Interviewer: The target is a bacterial nucleic acid-binding protein containing a PIN domain.

Target sequence: MILVDSSIWVCYYRAEGEEKIKKTIKEAISNDLIAINGIIMVEILSGISRKEEYKKVESDFLGFHILPLDEKAFLDASELGSSLRREGIRVPSTDLIIAASAISYGHILYHMDSHFDLVSKHTKLEAKNYGKKK

Starting binder: SKLAARVRVAARQAARVFTREGRELTEEPGREALDDFLADMGVDDLTPRQREDAFRQFLPQAYELMQ

The two are predicted to dock like this:
């Protein structure tokens, strides 16, 4: 299972997005391997003003594994953030929730956000950065 | 199989979309939803028998999620 961050979804749904990302996500969808959570849903859906596009993306997301955000999820993210702060690392709350959920469910996080690379170096997070340059 | 995985995705889609819309998932709406969701995932060339087999897998899975 893979947890797909909003940064990937932005690229996936953009008409001129990278074809490697589109192919990778289409294959994962076809194998029922996609997870998301409510943070990702809000970040992507709230940015869509066209009603037909909104309904299309909403319907797509409703076919995925939706990881619940409950009290445990928020406390796990809080503990992750506190631990990283003791090492001088500051990560946005939404990224902490996403990273902690990936760790808790044993999912690999697909992303294009350097914050997750930093988190991965200091935690159990397994992450794949699709925005890397050599 | 990849078709079985796509049927699982479609069943979850249908269960949640119909619940959100307050619609009952009956056979004819269910067949239309399955066909639409499979086509969106690149499956649009099933024979009538394959379509019926896929629908018979789809519908119980969707109902289990709507319980």
């Amino acid at each position: 299972m893979i947890l797909v961050d909003s940064s990937i979804w932005v690229c996936y749904y953009r008409a001129e997005g990278e074809e490697k990302i589109k192919k990778t996500i289409k294959e994962a969808i076809s194998n029922d391997l996609i997870a998301i959570n409510g943070i990702i849903m809000v970040e992507i859906l709230s940015g869509i003003s066209r009603k037909e596009e909104y309904k299309k993306v909403e319907s797509d997301f409703l076919g995925f594994h939706i990881l619940p955000l409950d009290e445990k999820a928020f406390l796990d993210a809080s503990e992750l953030g506190s631990s990283l702060r003791r090492e001088g690392i500051r990560v946005p709350s939404t990224d902490l929730i996403i990273a902690a959920s990936a760790i808790s469910y044993g999912h690999i996080l697909y992303h294009m956000d350097s914050h997750f690379d930093l988190v991965s170096k200091h935690t159990k997070l397994e992450a794949k950065n699709y925005g890397k340059k050599k | 199989s990849k078709l079985a995985a796509r049927v699982r995705v479609a069943a979850r889609q249908a269960a949640r979309v119909f619940t959100r819309e307050g619609r009952e998932l009956t056979e004819e709406p269910g067949r239309e939803a399955l066909d639409d969701f499979l086509a969106d995932m690149g499956v649009d060339d099933l024979t009538p028998r394959q379509r019926e087999d896929a629908f018979r897998q789809f519908l119980p899975q969707a109902y289990e999620l709507m319980q």

Designer: All the structures and binding effects here come from computation, not from measurement.

Interviewer: The first design changes the binder by K2A/R12I/F37W. R12 forms a salt bridge with target D32, and both touches target G63 and hydrogen-bonds to its backbone. K2 only grazes target E27, S30 and N31, and F37 grazes target S59. Would this disrupt binding?

Designer: Yes, predicted binding is badly disrupted, and the binder has no reliable placement. Isoleucine can make neither of R12's polar bonds, a plausible cause, though three simultaneous changes leave the blame uncertain.

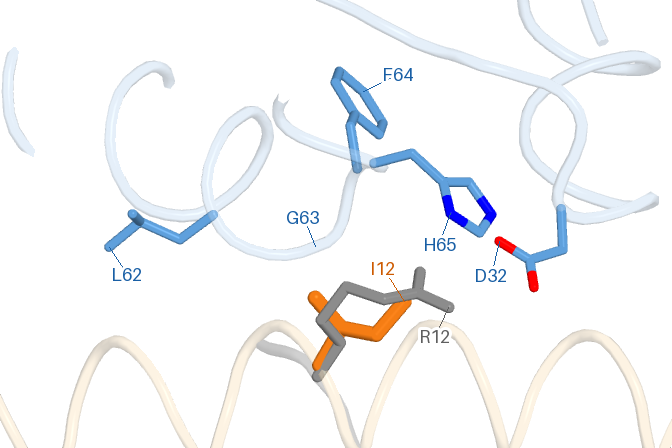
R12I overlaid on the starting pose near target D32 and G63, with the old side chain gray, the new one orange and target residues blue. Dashes in these pictures mark polar contacts in a single prediction; the text counts only contacts that most of the models share.

Interviewer: Binder D40, on the second helix, pairs with target K56 but lies near the like-charged target D60. Does the binder attach better after D40E?

Designer: No, it is predicted to attach about as before. Glutamate is one carbon longer and keeps both the attraction and the unfavorable neighbor, so the balance probably changes little. The starting design remains the current lead.

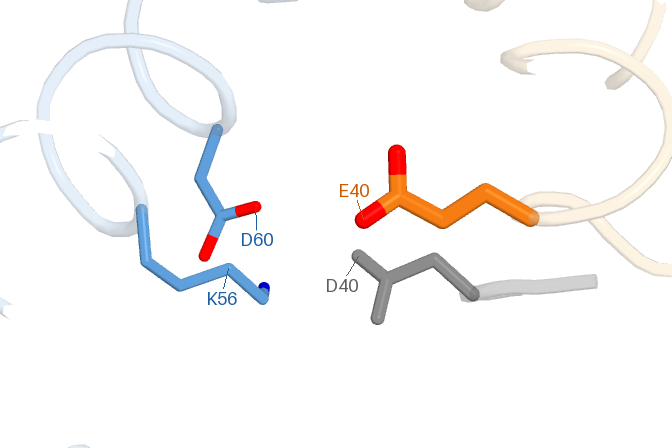
D40E beside target K56 and D60.

Interviewer: Now D40E comes with two others, as R6Q/D40E/Q61L. Binder R6 rests against target S30 and hydrogen-bonds to it, while Q61, on the third helix, has no lasting target contact. Does this weaken or strengthen binding?

Designer: It strengthens predicted binding, and this becomes the current lead. Q6 keeps both interactions with target S30, L61 stays off the interface, and E40 loses the salt bridge to target K56 while remaining near D60. Those contacts don't explain the gain, and no single substitution can take the credit.

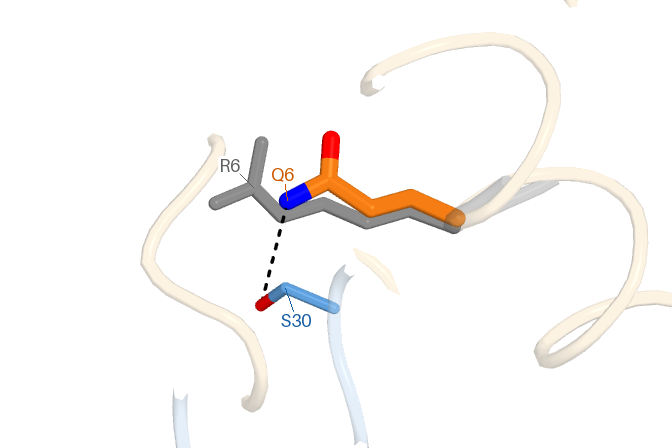
R6Q beside target S30.

Interviewer: On the binder's first helix, R8 pairs with target D32, and R16 hydrogen-bonds to the backbone of target L62 and F64 while lying against L62 and I66. Is R8H/R16E something I'd regret ordering?

Designer: Probably, as predicted binding gets far worse, with no dependable pose. Histidine is shorter than arginine and mostly uncharged, and glutamate cannot donate hydrogen bonds to backbone carbonyls. Either change could be responsible.

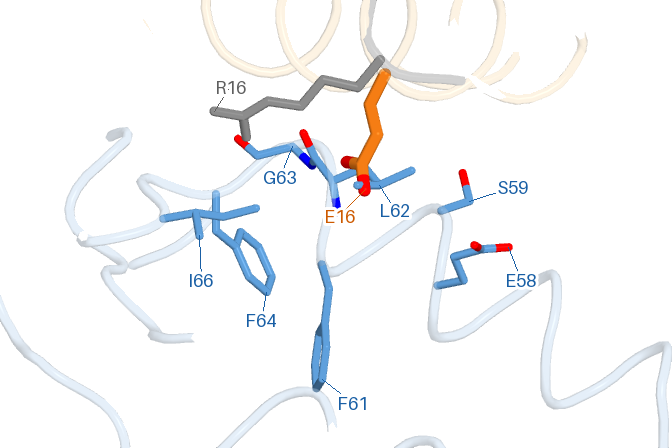
R16E overlaid on the lead's pose near target L62, F64 and I66.

Interviewer: Binder R8 and R12 both pair with target D32, and R12 also contacts target G63 and H65. Binder R20 forms a salt bridge with target E58. Is R8Q/R12H/R20L a gain-of-affinity change?

Designer: No, predicted affinity falls sharply, and the binder finds no convincing position. Removing three positive charges that face acidic residues likely costs too much, though their shares can't be separated.

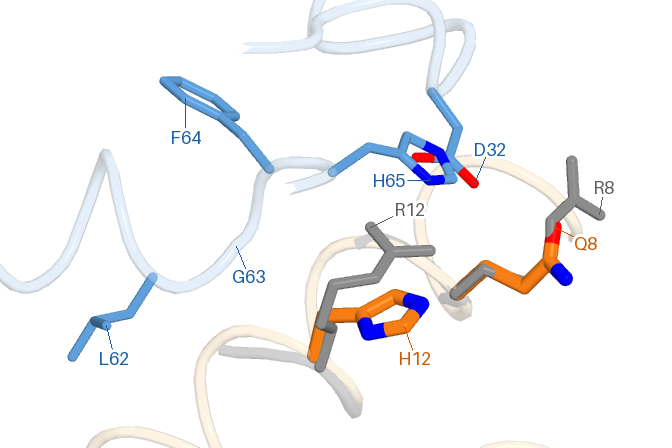
R12H and R8Q overlaid on the lead's pose near target D32, G63 and H65.

Interviewer: In the current lead, A5 nestles against target N31, F37 brushes target S59, and E40 sits near target D60. Would A5V/F37H/E40Y disrupt binding?

Designer: Yes, severely, by prediction. V5 and Y40 make only glancing contacts, and H37 has no steady one. Salt bridges from binder K2 to target E27 and binder R8 to target D32 vanish, despite small gains at target S30. The bulkier valine may unseat the first helix, but it isn't tested alone.

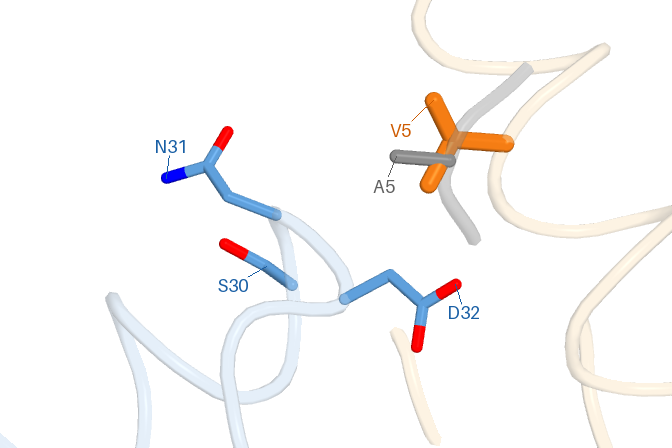
A5V beside target S30, N31 and D32.

Interviewer: Binder Q13 hydrogen-bonds to the side chain and backbone of target S59 and lies against S59 and G63. Binder R49, on the third helix, has no stable contact. Does the binder attach better after Q13R/R49E?

Designer: Yes, it is predicted to attach better, and both substitutions join the current lead. R13 keeps glutamine's contacts and adds a salt bridge to target D60, while E49 stays clear of the target. The new charge pair is the likeliest reason, although E49 may contribute indirectly.

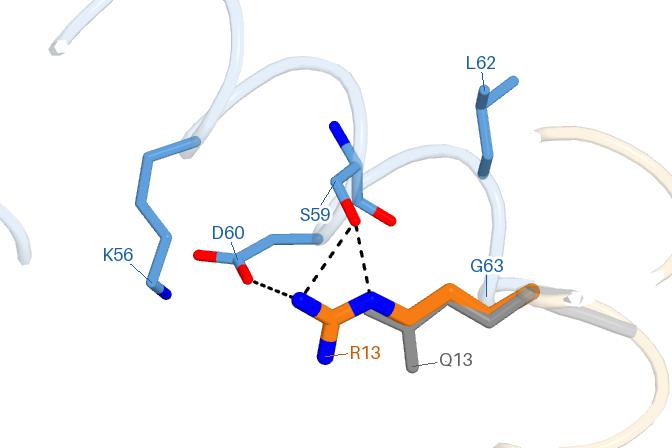
Q13R near target S59, D60 and G63.

Interviewer: With binder R13 now holding target S59 and D60, does R13K weaken or strengthen binding?

Designer: It weakens predicted binding. Lysine keeps the backbone hydrogen bond to target S59 and touches L62, but loses the other S59 bond and the D60 salt bridge. Binder R12, V17 and R20 also lose some packing. Positive charge alone seems insufficient, perhaps because arginine's longer, forked side chain can reach several partners at once.

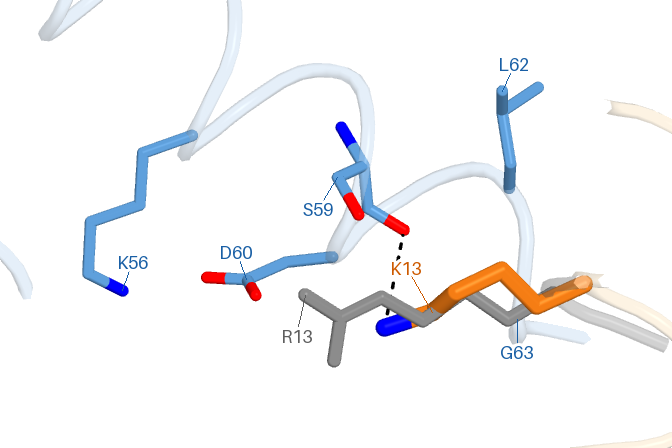
R13K near target S59, D60 and L62.

Interviewer: Binder P29, in the second helix, makes no consistent contact with the target. Would I regret ordering P29E?

Designer: No, it improves predicted binding and is carried into the current lead. E29 makes no consistent contact either, so the interface doesn't explain it. Replacing proline might steady the helix, or the added charge might act at a distance.

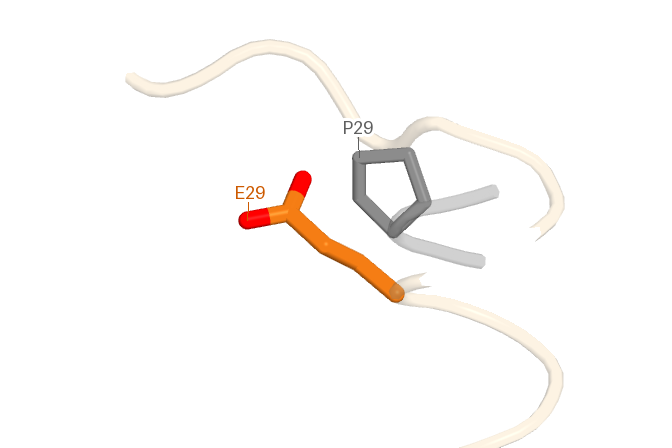
P29E, with no target residue close enough to be drawn.

Interviewer: Binder R16 bonds to the backbone of target L62 and F64, and binder R20 lies along target E58 in a salt bridge. Is R16P/R20Y a gain-of-affinity change?

Designer: No, computed affinity drops steeply, and no trustworthy pose emerges. Proline cannot donate those hydrogen bonds and tends to distort a helix from within, while tyrosine lacks the charge to pair with target E58. Both could contribute.

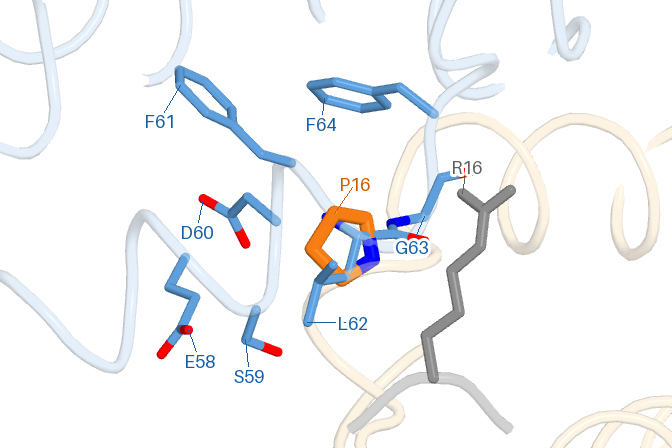
R16P overlaid on the lead's pose near target L62, G63 and F64.

Interviewer: In the current lead, second-helix residues F37 and M41 both press against target I29, and M41 also touches target S30. Would F37H/M41F disrupt binding?

Designer: Yes, predicted binding is weaker. H37 leaves the target, and F41 contacts only I29. Binder R20 loses its packing against target E58, although R13 regains hydrogen bonds to target S59 that the lead lacks. Poorer nonpolar cover for target I29 is a reasonable explanation, without singling out either substitution.

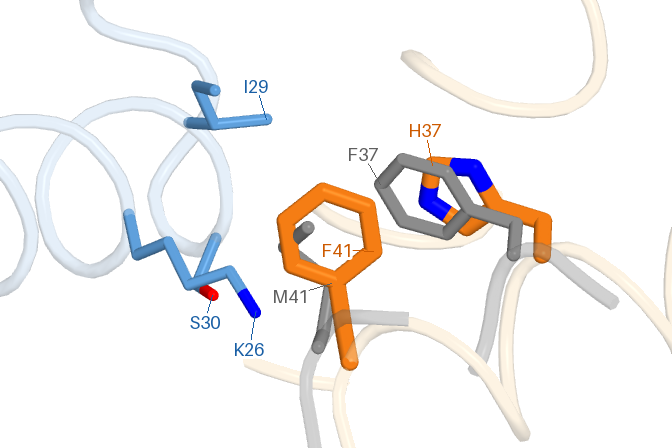
M41F and F37H near target K26, I29 and S30.

Interviewer: Binder R12 links target D32 to the backbone of target G63. Does the binder attach better after R12S alone?

Designer: No, it is predicted to attach far less well. Serine only skims target D32, and the binder shifts. A few new contacts form, but binder K2, A5 and Q6 lose interactions with target E27, N31 and S30. This suggests R12 helps position the whole first helix.

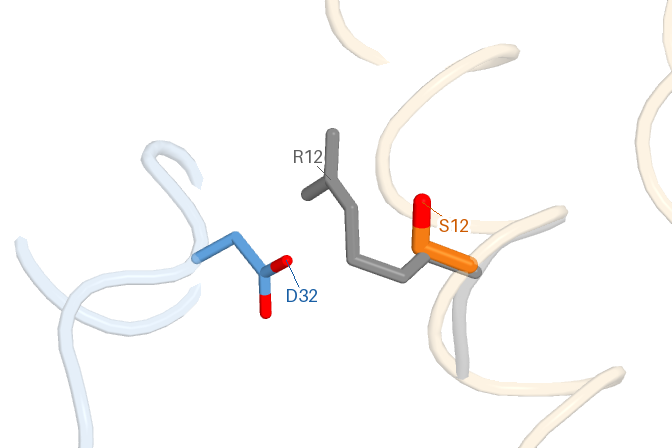
R12S near target D32, with the old binder overlaid on the new pose.

Interviewer: Binder R8 pairs with target D32, and R16 lies against target L62 while bonding to the neighboring backbone. Does R8A/R16W weaken or strengthen binding?

Designer: It greatly weakens predicted binding. A8 hardly reaches target D32, and W16 still rests on L62 but makes neither backbone bond. Binder R13 also loses contact with target G63. Bulk apparently doesn't make up for the missing polar bonds, though the two positions are confounded.

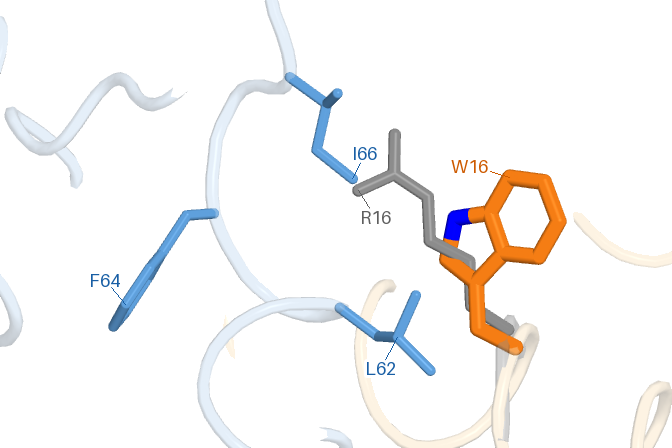
R16W beside target L62, F64 and I66.

Interviewer: Binder Q6 touches target S30 and hydrogen-bonds to it. Is Q6E an order I'd regret?

Designer: Not really, since predicted binding is essentially unchanged, and the lead keeps Q6. Glutamate preserves both interactions. A serine hydroxyl can donate or accept a hydrogen bond, which may be why arginine, glutamine and glutamate all engage it.

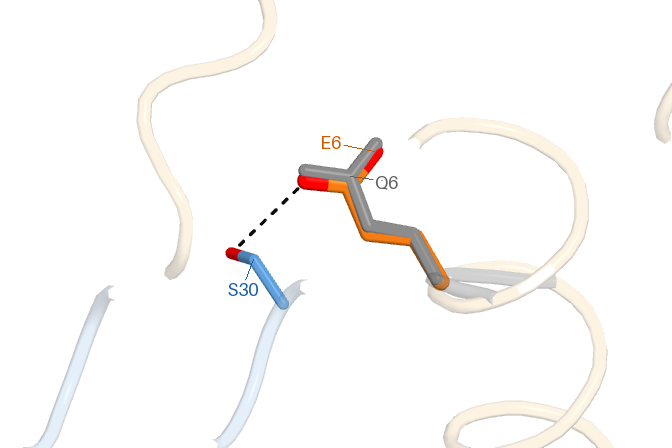
Q6E beside target S30.

Interviewer: Binder V9 fits against target D32 and G63. Is V9A a gain-of-affinity substitution?

Designer: No, it reduces predicted affinity. Alanine touches target D32 but no longer G63. Binder Q6 loses its hydrogen bond to target S30, R8 its salt bridge, and R12 its packing on target G63. Glycine has no side chain, so valine probably fills the space beside it and supports the surrounding contacts.

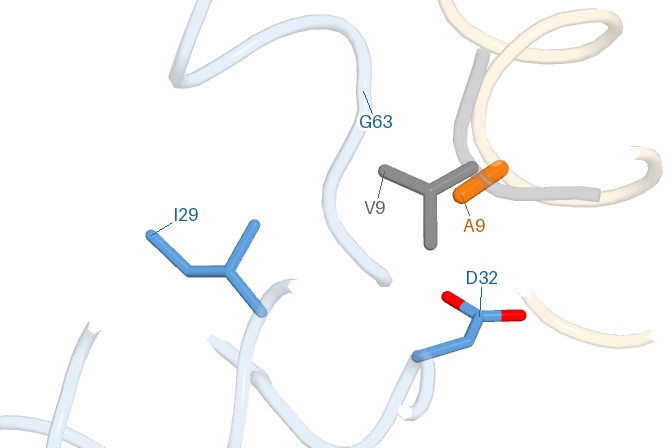
V9A near target I29, D32 and G63.

Interviewer: Back to binder R12, with its bonds to target D32 and G63. Would R12H by itself disrupt binding?

Designer: Yes, the predicted loss is large. Histidine still lies against target G63 but makes neither the salt bridge nor the backbone hydrogen bond. As with serine, it seems to lack the reach and charge needed to join those two sites.

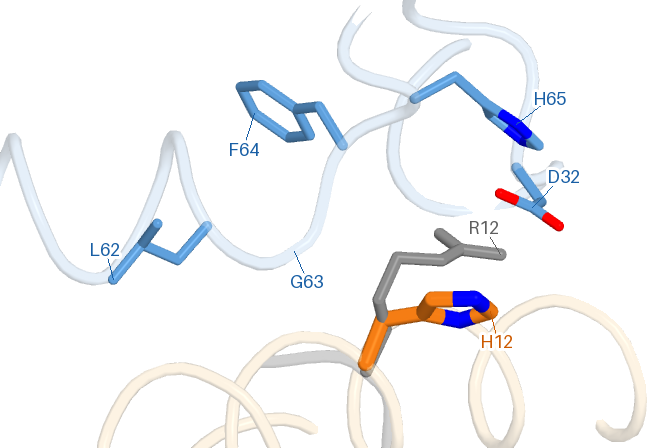
R12H near target D32, G63 and H65.

Interviewer: Binder R20 runs alongside target E58 and pairs with its charge. Does the binder attach better after R20K?

Designer: No, the prediction is about as before, so R20 stays. Lysine keeps both the packing and the salt bridge. With one acidic partner to satisfy, either long, positive side chain seems adequate.

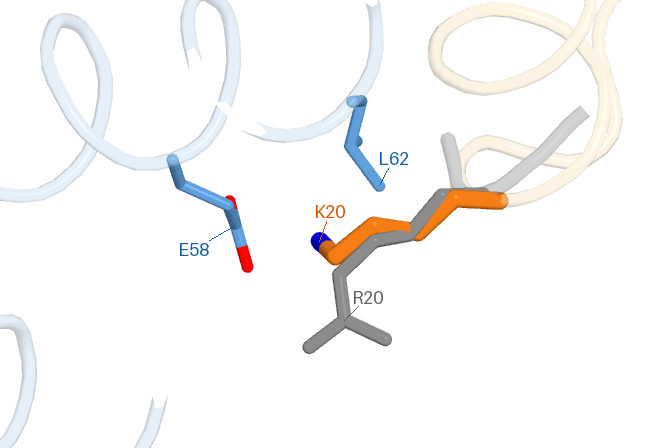
R20K beside target E58 and L62.

Interviewer: In the current lead, R13 touches target S59 and G63 and pairs with D60, with the positive target K56 close by. Does R13E weaken or strengthen binding?

Designer: It weakens predicted binding drastically, leaving no credible pose. Glutamate could in principle pair with target K56, but repulsion from target D60 and the lost salt bridge probably outweigh that.

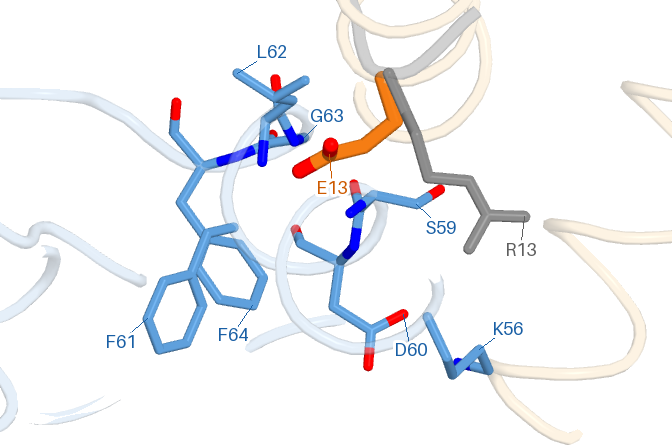
R13E overlaid on the lead's pose near target K56, S59 and D60.

Interviewer: Binder V9 sits against target D32 and G63, one helical turn from R13 and its bridge to target D60. Would I regret ordering V9K/R13T?

Designer: Probably, because predicted binding is far worse. K9 touches target I29, G63 and F64 and bonds to the backbone of D60. T13 touches target L62 and bonds to the backbone of G63. Yet the D60 salt bridge is gone, and binder K2 and Q6 lose their hold on target E27 and S30. The new contacts may reflect a poorer seating of the helix, caused by either change or both.

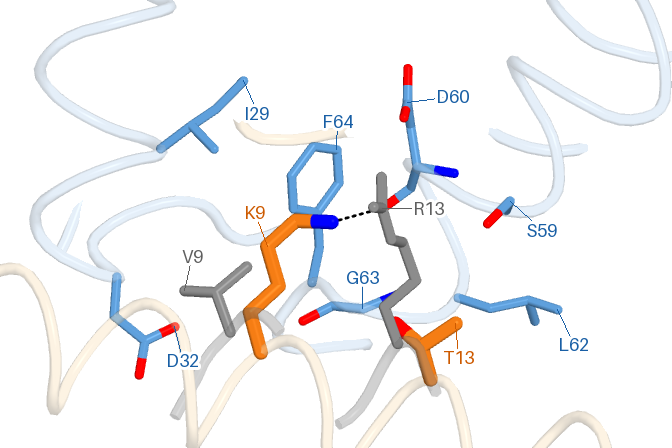
R13T and V9K near target I29, D60, L62, G63 and F64.

Interviewer: Which design is best overall?

Designer: The one carrying R6Q/Q13R/P29E/D40E/R49E/Q61L. It is predicted to bind far better than the start, with a confidently modelled interface.

Final binder: SKLAAQVRVAARRAARVFTREGRELTEEEGREALDDFLAEMGVDDLTPEQREDAFRQFLPLAYELMQ

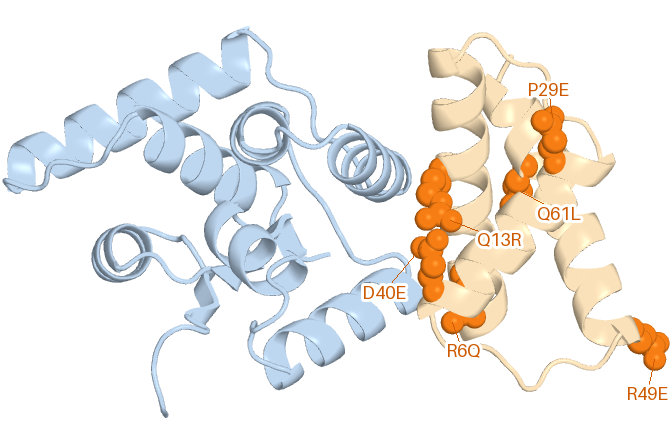
The whole final complex, with the target pale blue, the binder pale orange and the side chains that differ from the start as orange spheres.

Interviewer: What does this target want from a binder?

Designer: The predictions favor a helix that presents arginines to the target's acidic residues and exposed backbone. The clearest cases are binder R12, joining target D32 and G63, and binder R13, pairing with target D60. Between those two target segments, position 9 favors valine over the smaller alanine. Binder R8, facing target D32, and R16, bonding to the backbone of target L62 and F64, also look worth keeping, though neither is changed alone.

There is more freedom toward the ends of that helix. Position 20 accepts arginine or lysine opposite target E58, and position 6 accepts glutamine or glutamate beside target S30. Binder K2, A5 and V17 add contacts with target E27, N31 and S59, respectively. On the second helix, the predictions favor keeping the nonpolar F37 and M41 against target I29, while either acidic residue at position 40 can pair with target K56. Away from the interface, glutamate does better than proline at binder position 29.

The modelled results argue against shortening or neutralizing R12, putting lysine or an acid at position 13, shrinking V9, or removing several of the first helix's arginines together.